The target is an AbiEi antitoxin C-terminal domain-containing protein from the Parcubacteria group.

Target sequence: MVKKMNPLIVQQKLLESNVAIFSPREFQRIFSTSPLAVSKFIGRYTQKKFFLKLKNGLYCLASIKPSVFVVANKIYQPSYISLESALSFYNIIPEKTYSITSISSKATRSFMAMDQDFSYNKIKKKLFTGYCLIEKNNEKFLIAEPEKALMDYLYYLSRKKTELNDRLDVSHLIKKKIRQWQKLFNDSQIDNLVSKLYDDARAN

Starting binder, 81 residues: DEVIIRISVPFGDEPASLEALRERLMQNTDASDVEVRVRPDGFDEDRTTLVVVFRFPDDLDDDEAAELVRLVRKAYEELQS

This is the structural model for those sequences.
């Protein structure tokens, strides 16, 4: 006799297992049940708003919302938080972002989940680097290091895919790292933007 | 109450003294404990992973976590020979 699943037992097990975001396959593994039973349970309790659907095949508990950066890392892989979202995280720009912005080595795409826009912006594979892993509060996410977040942003600015933020604060960035990234990007338009940013910082 | 930062660095660019890095980070934060380790990057023999574990009595918000990343990177760069 297959053990009955109910929402309270499921919630307790997911919390005990530290599973914030799950696929139907992961759910099947955790509860040792059939694919059909998983599909019906997830479908029913998503309709009842016990689960939130993040995308096809990806869900979380509605009562315990994971960090938007953790969600961003799970929706479209491989990816790391970068661009305006990372710049905001490091206080390099003062604005909070409305979209959660990521870099990916795969095709540029966007998703809507939890009333939040998630964008994924393609970069060449050799430039898909310069991120770190932060783990806190039992959640972990990949985010560009501060200098790389700026370089990713300048890459997209130079291609006219975003707008210049005139409140960029480069004062706490490590210039040696910026120069190292400039060599890897090897792009004179980016180099000119870096020069302008540091000239403006010196003048003010 | 635990924040873990993992940074991939080029092989051979590790700090000469992990204890010096640990002490620098203890001095510049309110952490009750800091651990510093270096591990192979797994698939890329030209890279290693610097693992820093901070322990605090209280939970940290995102601004505090962002500052820890900056401090780790600053201390790392200052201790490279």
């Amino acid at each position: 006799m297959v053990k009955k699943m109910n929402p309270l037992i499921v919630q307790q097990k997911l919390l005990e297992s530290n599973v914030a975001i799950f696929s139907p396959r992961e759910f099947q593994r955790i509860f040792s049940t059939s694919p059909l039973a998983v599909s019906k349970f997830i479908g029913r309790y998503t309709q009842k708003k016990f689960f939130l659907k993040l995308k096809n095949g990806l869900y979380c508990l509605a009562s315990i919302k994971p960090s938007v950066f953790v969600v961003a890392n799970k929706i479209y892989q491989p990816s790391y938080i970068s661009l305006e979202s990372a710049l905001s995280f490091y206080n390099i720009i003062p604005e909070k972002t409305y979209s959660i912005t990521s870099i990916s080595s795969k095709a540029t795409r966007s998703f809507m989940a939890m009333d939040q826009d998630f964008s994924y912006n393609k970069i060449k594979k050799k430039l898909f680097t310069g991120y770190c892993l932060i783990e806190k509060n039992n959640e972990k996410f990949l985010i560009a290091e501060p200098e790389k977040a700026l370089m990713d942003y300048l890459y997209y600015l130079s291609r006219k895919k975003t707008e210049l933020n005139d409140r960029l604060d480069v004062s706490h960035l490590i210039k040696k790292k910026i120069r190292q990234w400039q060599k890897l990007f090897n792009d004179s338009q980016i180099d000119n933007l870096v020069s302008k940013l540091y000239d403006d910082a010196r003048a003010n | 109450d635990e924040v873990i930062i993992r940074i991939s660095v080029p092989f051979g660019d590790e700090p000469a003294s992990l204890e010096a890095l640990r002490e620098r980070l203890m001095q510049n934060t309110d952490a009750s404990d800091v651990e510093v380790r270096v591990r192979p990057d797994g698939f890329d023999e030209d890279r290693t992973t610097l693992v820093v574990v901070f322990r605090f009595p209280d939970d940290l918000d995102d601004d505090e976590a962002a500052e820890l990343v900056r401090l780790v990177r600053k201390a790392y760069e200052e201790l490279q020979s």

Every structure and every binding effect described here was predicted by computation; nothing was measured.

Trial 1 changed one residue, Q80D, in the loop at the binder's C-terminal end. Q80 had no lasting contact with the target. Predicted outcome: no real change in affinity, so the starting design remained the best design so far. In the model, D80 formed a salt bridge with the target's K176. The binder's E77 already paired with that lysine, which may be why a second acid added little.

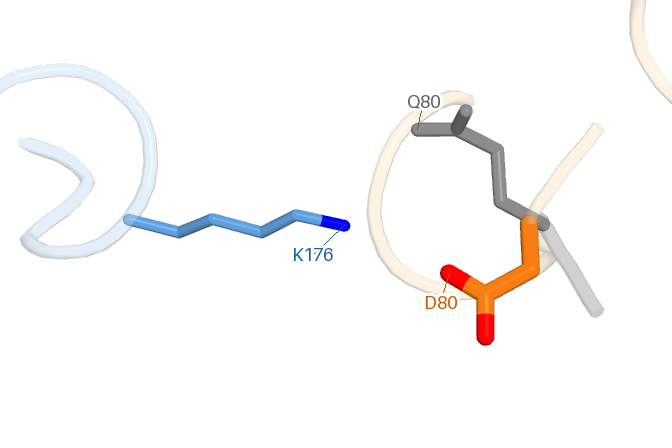
Q80D in close-up, with the old side chain in gray, the new one in orange and the target's K176 in blue. Throughout, dashed lines are the polar contacts of just the one model drawn; the text goes by what most predictions agree on, which may be fewer bonds.

Trial 2 made two edits in binder loops, E2P and D59E. E2 lay near the chain's start and only grazed the target's E135, K136 and N137; D59 lightly touched N137. The variant was predicted to bind far more weakly than the best design so far, and it was dropped. The model could not place it on the target with any confidence, so there are no new contacts to interpret. Nor can the loss be assigned to either edit, since D59E merely exchanges one acid for another and E2P changes a residue that had little contact to lose.

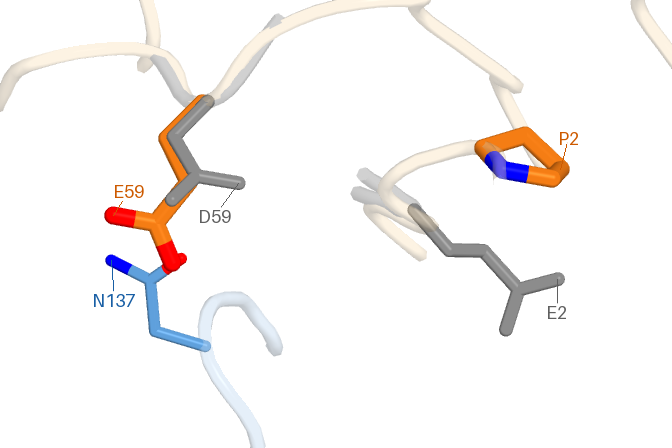
E2P and D59E, with the variant laid onto the earlier design's pose and the target's N137 drawn.

Trial 3 paired A66G with R70M, both on helix 2 of the binder. A66 packed against the target's F89 and Y90. R70 lay over Y90, and its side chain hydrogen-bonded to that residue's backbone. With these edits the binder was predicted to hold the target more tightly, and it became the best design so far. G66 now made only slight contact with F89 and Y90, while M70 packed against Y90, P146 and H172. The whole pose moved too, and the backbone pairing of strand 1 shifted along the target: the binder's R6 now paired with E135 and S8 with L133. A flexible, uncharged methionine probably suits this largely nonpolar and aromatic patch, but the two edits were not tested apart.

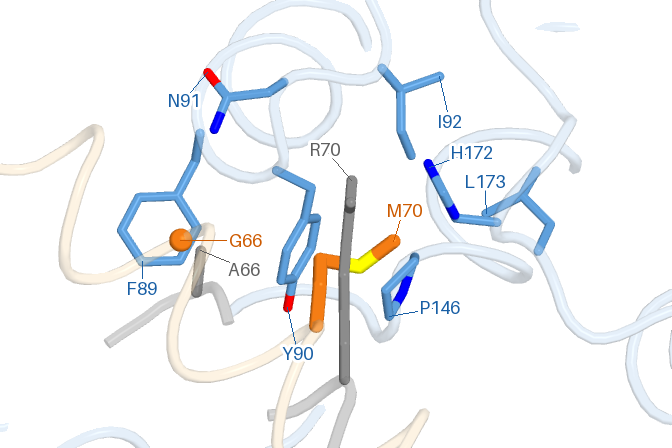
R70M and A66G beside the target's F89, Y90, N91, I92, P146, H172 and L173.

Trial 4 tested V69T alone, on helix 2. V69 packed against the target's Y90 and I134. The binder ended up much worse by prediction, and V69 was kept. T69 still rested on Y90 but no longer packed on I134. Threonine is close to valine in size, so the likely problem is its hydroxyl group, which is poorly suited to a greasy contact.

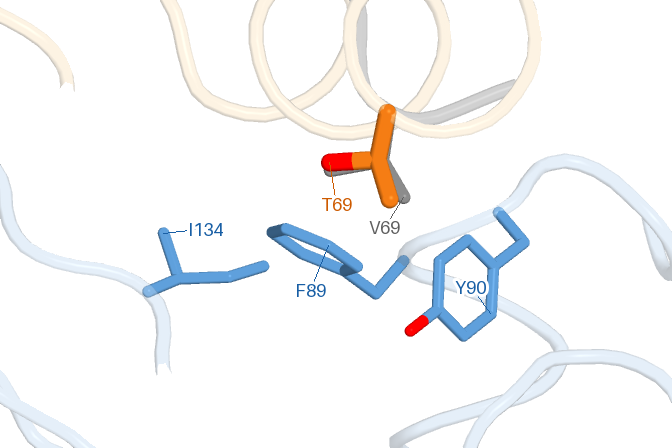
V69T beside the target's F89, Y90 and I134.

Trial 5 made four edits: R6E, I7M and P10Q on strand 1, and D62A on helix 2. R6 formed a salt bridge and a backbone hydrogen bond with the target's E135. I7 brushed L133, P10 lightly touched Y131, C132, E145 and K177, and D62 lightly touched F89. Measured against the best design so far, the predicted binding result was a large loss, and none of the edits was carried forward. No reliable pose emerged. R6E would place a negative charge near the negative E135, a plausible source of trouble, but with four simultaneous edits the cause stays open.

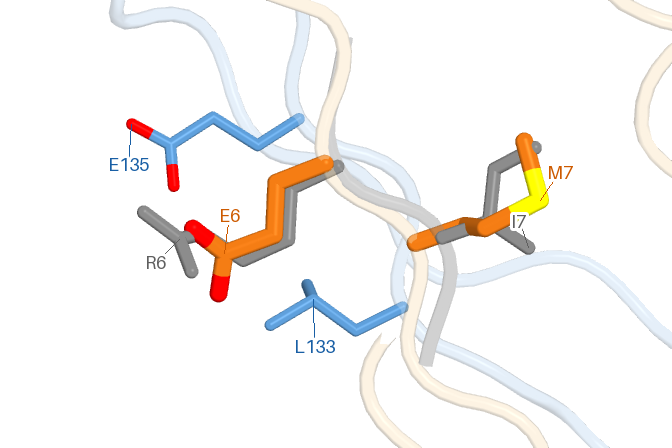
R6E and I7M beside the target's L133 and E135.

Trial 6 returned to position 6 with a single edit, R6V, which removed the charge without reversing it. R6 still had its salt bridge and backbone hydrogen bond with the target's E135. Predicted affinity was essentially unchanged, and the design with R6 was retained. V6 packed on L133 and paired with it through the backbone. Nearby, the binder's I4 regained its contacts with E135 and D62 formed a salt bridge with K136, while I5, S8 and D59 each lost a contact. The new contacts may roughly have paid for the old ones, which suggests that R6's salt bridge was useful but not essential.

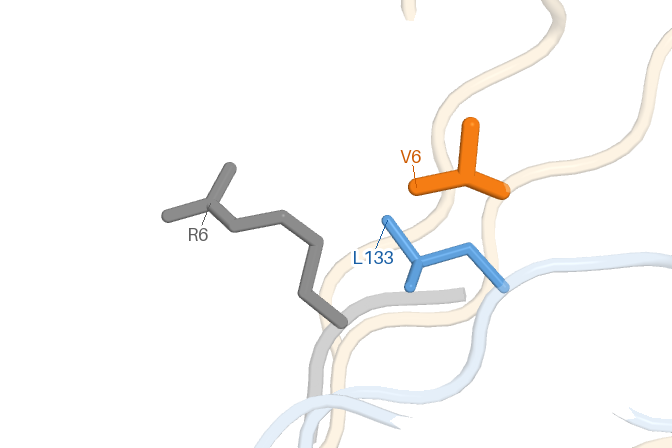
R6V beside the target's L133, with the old binder laid onto the new pose.

Trial 7 combined V3T and I4T on strand 1 with L60V in a loop. V3 barely met the target's N137, and I4 had only light contact with E135, K136 and N137. L60 gave K136 a hydrogen bond from its backbone. Predicted outcome: a gain in affinity, making this the best design so far. T3 packed on K136, T4 made backbone hydrogen bonds with N137, and V60 kept the bond that L60 had made. Elsewhere, the binder's V9 packed on C132 and D62 formed a salt bridge with K136. Threonine suits a strand lying beside polar and charged residues, a reasonable explanation for part of the gain, though the three edits arrived together.

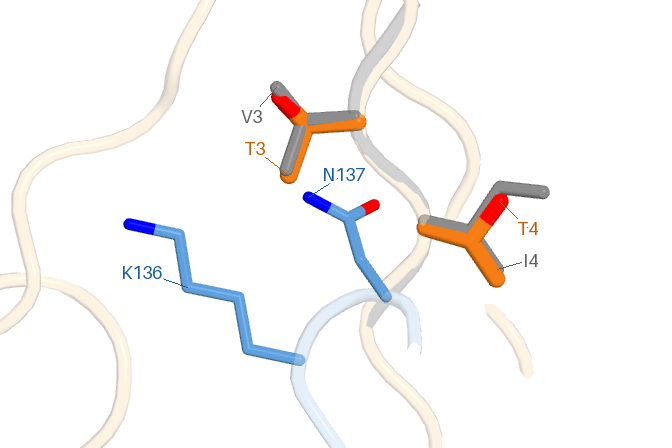
I4T and V3T beside the target's K136 and N137.

Trial 8 placed the largest natural side chain where there had been none: G66W, on helix 2. G66 only skimmed the target's F89 and Y90. The variant was predicted to bind far more weakly than the best design so far, and G66 stayed. Yet W66 packed on F89, Y90 and N91, an apparent improvement in contact. The binder's neighboring A65 lost its packing on F89, so the likeliest fault is bulk: the helix lies close to the target here, and tryptophan may crowd it.

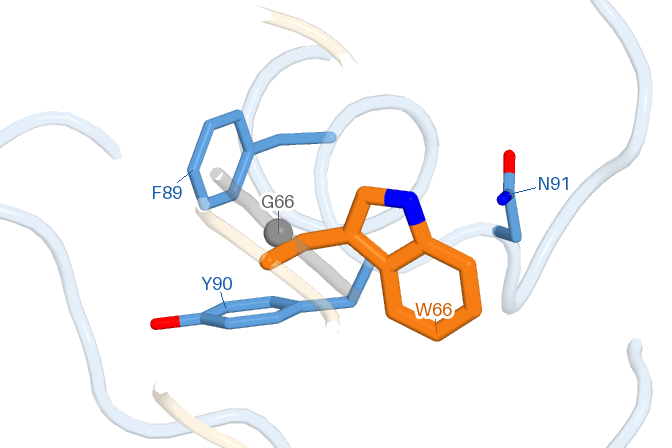
G66W beside the target's F89, Y90 and N91.

Trial 9 joined S8W on strand 1 to M70A on helix 2. S8 paired with the target's L133 through its backbone; M70 packed on Y90, P146 and H172. With both edits, the binder was predicted to hold the target much less tightly, and neither was kept. W8 preserved the backbone pairing and added packing on L133 and E135, but A70 had no lasting contact with the target. Alanine is too short to replace methionine's packing, which may account for much of the loss, although S8W could have contributed.

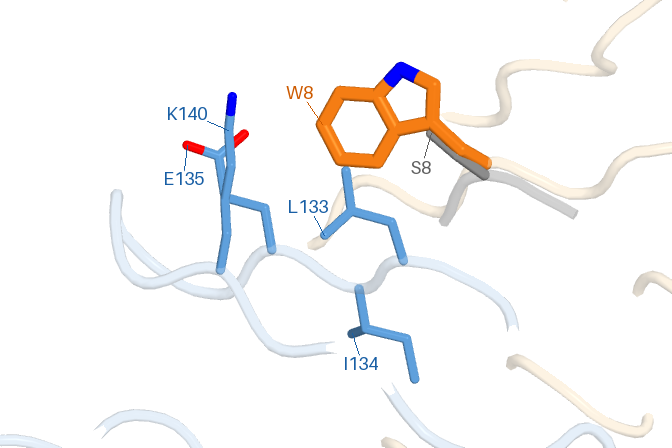
S8W beside the target's L133, I134, E135 and K140.

Trial 10 changed only A65M, on helix 2. A65 packed on the target's F89. The binder ended up better by prediction, and M65 joined the best design so far. M65 packed on both F89 and K136. The binder's D62 gave up its salt bridge with K136 and packed on F89 instead. Because this edit stood alone, the predicted gain belongs to it, probably because the longer, flexible side chain covers more of the target.

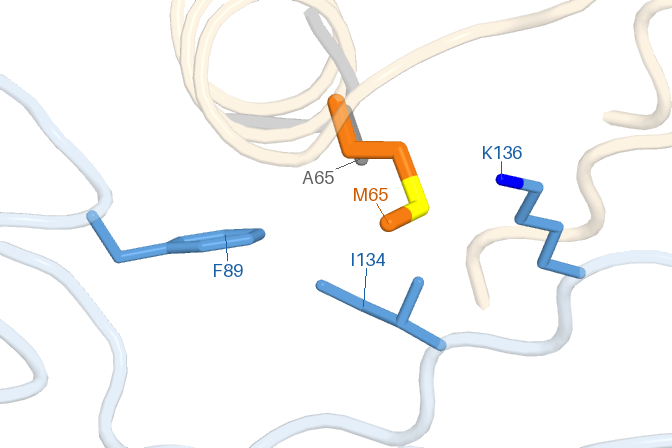
A65M beside the target's F89, I134 and K136.

Trial 11 effectively moved an arginine, through V9R on strand 1 and R73I on helix 2. V9 packed on the target's C132. R73 formed salt bridges with E145 and E147 and packed on P146 and I174, but it also lay near the like-charged K177. Measured against the best design so far, the predicted binding result was a gain, and both edits were carried forward. R9 formed a salt bridge with E145, though it too came close to K177, and I73 packed on E145 and P146. The backbone pairing of strand 1 shifted again. One reading is that the pair kept a positive charge for E145 while giving P146 a nonpolar neighbor; the edits were not separated.

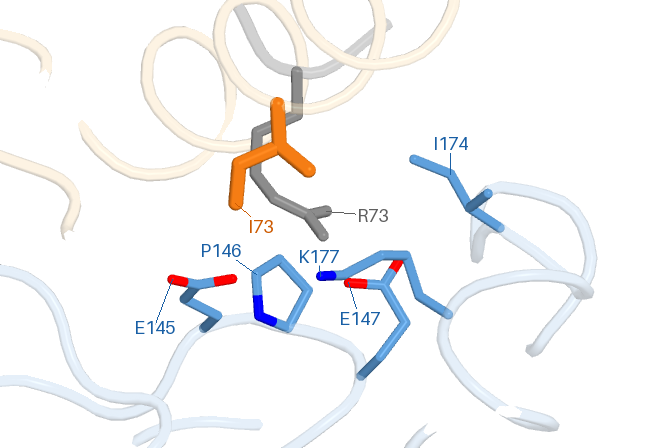
R73I beside the target's E145, P146, E147, I174 and K177.

Trial 12 made two edits on helix 2, E67G and K74H. E67 had no lasting contact with the target, and K74 only brushed I174. Predicted affinity was reduced, and both edits were dropped. H74 hydrogen-bonded to E147 and packed on I174, which looks favorable. Against that, the binder's D62 lost its packing on F89 and M70 its packing on H172. These contacts do not settle why the variant fared worse.

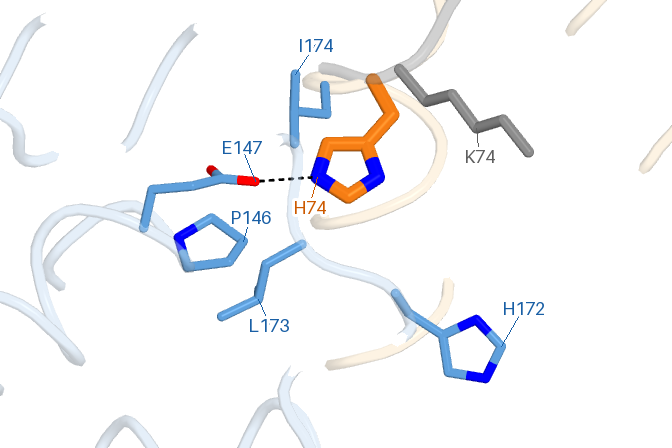
K74H beside the target's P146, E147, H172, L173 and I174.

Trial 13 combined R47T and D59E in loops with D63A and G66A on helix 2. R47 had no lasting contact with the target, D59 and D63 formed salt bridges with K136 and K96 respectively, and G66 lightly touched F89 and Y90. Predicted outcome: no real change in affinity, so the earlier design stood. E59 kept its salt bridge, A63 lost the one with K96, and A66 packed on F89 and Y90. The pose shifted, and strand 1 returned to pairing with N137. Gains and losses may have offset one another, so this trial does not show that any one of the edits is neutral.

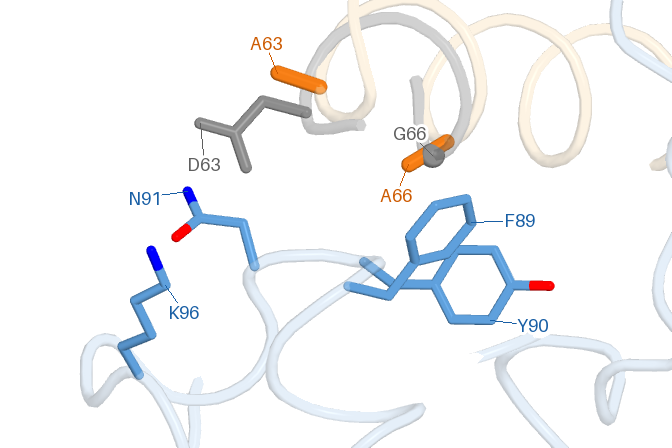
G66A and D63A beside the target's F89, Y90, N91 and K96.

Trial 14 introduced two tyrosines, D59Y in a loop and I73Y on helix 2. D59 had a salt bridge with the target's K136, and I73 packed on E145 and P146. The variant was predicted to bind more weakly than the best design so far, and it was not kept. Y73 held its earlier contacts and added C132, but Y59 only grazed K136, and the binder's D62 lost its packing on F89. Losing the negative charge opposite K136 is a plausible cause, though I73Y cannot be cleared.

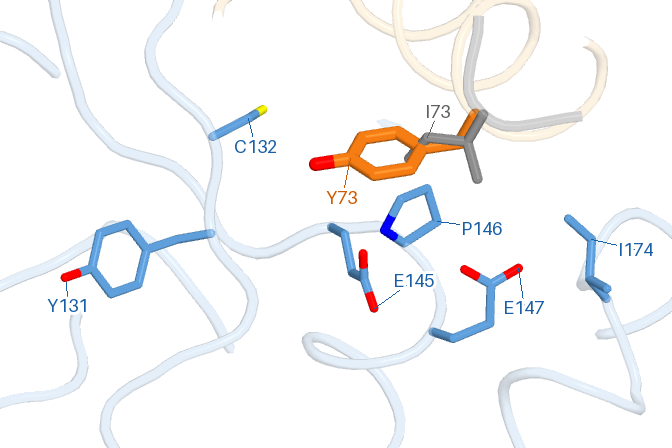
I73Y beside the target's Y131, C132, E145, P146, E147 and I174.

Trial 15 brought E2P back, now with I5V and F11I on strand 1 and R47T in a loop. E2 lightly touched the target's E135, K136 and N137, I5 brushed L133, and F11 and R47 had no lasting contact. With these four edits, the binder was predicted to hold the target more tightly, and it became the best design so far. P2 barely met N137 and V5 barely met E135, while I11 and T47 remained clear of the target. T3 packed on K136 and T4 again paired with N137. With so little direct contact at the edited positions, the cause may lie in how the binder holds its own shape, but that is a guess. E2P, present in an earlier failure, is evidently not harmful in every setting.

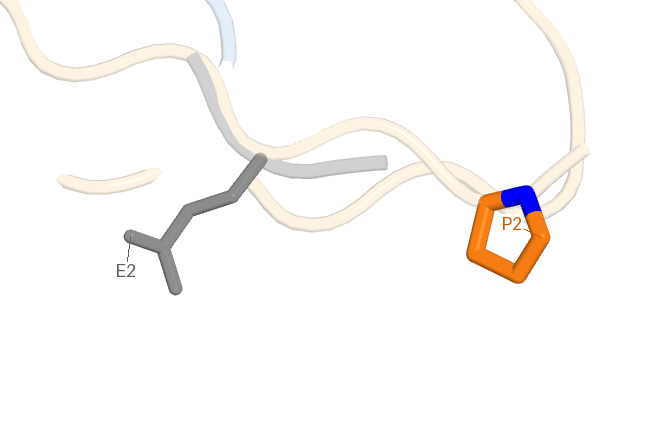
E2P, with the old binder laid onto the new pose and no target residue close enough to be drawn.

Trial 16 made four edits: S8D and R9E on strand 1, D59N in a loop and E77N on helix 2. S8 paired with the target's L133 through its backbone. R9 had a salt bridge with E145, D59 one with K136, and E77 salt bridges with K176 and K177. The binder ended up worse by prediction, and all four edits were dropped. D8 kept the pairing with L133, N59 kept a hydrogen bond to K136, and N77 still packed on I174. But E9 now lay near the like-charged E145, and the salt bridges of R9, D59 and E77 were gone. That broad loss of charge pairing probably explains the result, without showing which edit mattered most.

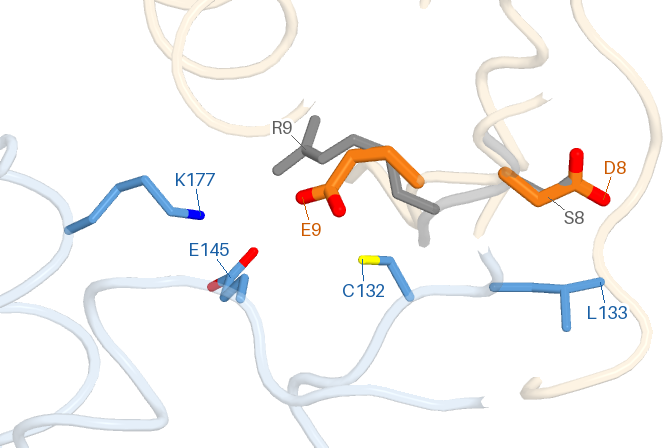
R9E and S8D beside the target's C132, L133, E145 and K177.

Trial 17 tested T49I alone, on strand 3. T49 had no lasting contact with the target. Measured against the best design so far, the predicted binding result was a wash, and T49 was retained. I49 made no lasting contact either, although the binder's F43 lost its packing on Y131 and C132. An edit this far from the interface might be expected to have little effect.

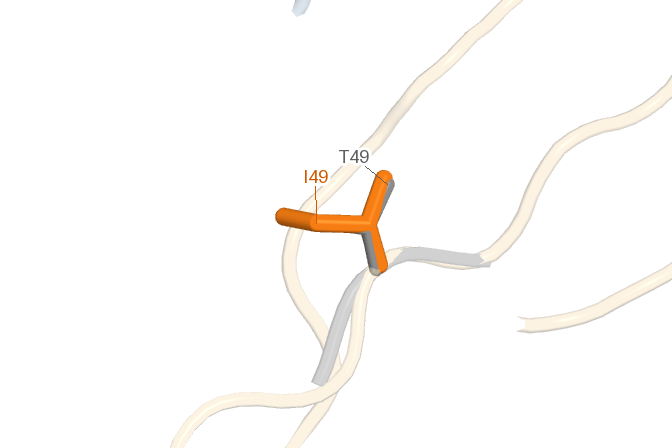
T49I, with no target residue close enough to be drawn.

The best design overall was therefore the one from trial 15, predicted to bind far more tightly than the starting binder.

Final binder: DPTTVRISRPIGDEPASLEALRERLMQNTDASDVEVRVRPDGFDEDTTTLVVVFRFPDDVDDDEMGELVMLVIKAYEELQS

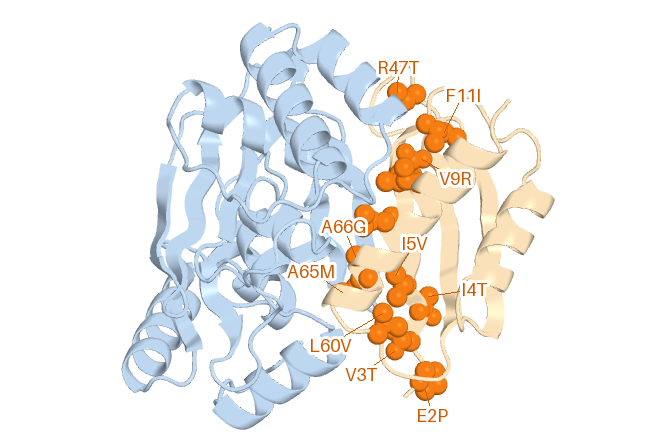
The whole final complex, with the target in pale blue, the binder in pale orange and the side chains that differ from the start as orange spheres.

For this target, the predictions favor a binder that lays a nonpolar helix face against F89, Y90, I134 and P146 and surrounds it with well-matched charges. On helix 2, position 69 wants a nonpolar side chain such as valine; threonine alone was costly. Position 65 favors methionine over alanine, also shown by a single edit. Methionine at 70 and isoleucine at 73 look suitable, but each arrived with a partner. Position 66 should stay small: tryptophan failed there by itself, despite touching more of the target.

The charged rim calls for acids facing the target's lysines: D59 toward K136, D63 toward K96, and E77 toward K176 and K177. Arginine at 9 can answer E145. Position 6 accepts arginine or valine, while glutamate there appeared only in a failed group. On strand 1, backbone pairing does much of the work, and threonine at 3 and 4 sits well beside K136 and N137. What to avoid, on these predictions, is polarity in the nonpolar patch, bulk where the helix runs close, and, more tentatively, like charges face to face. A new contact alone is no guarantee of a gain: D80 found a salt bridge and changed almost nothing.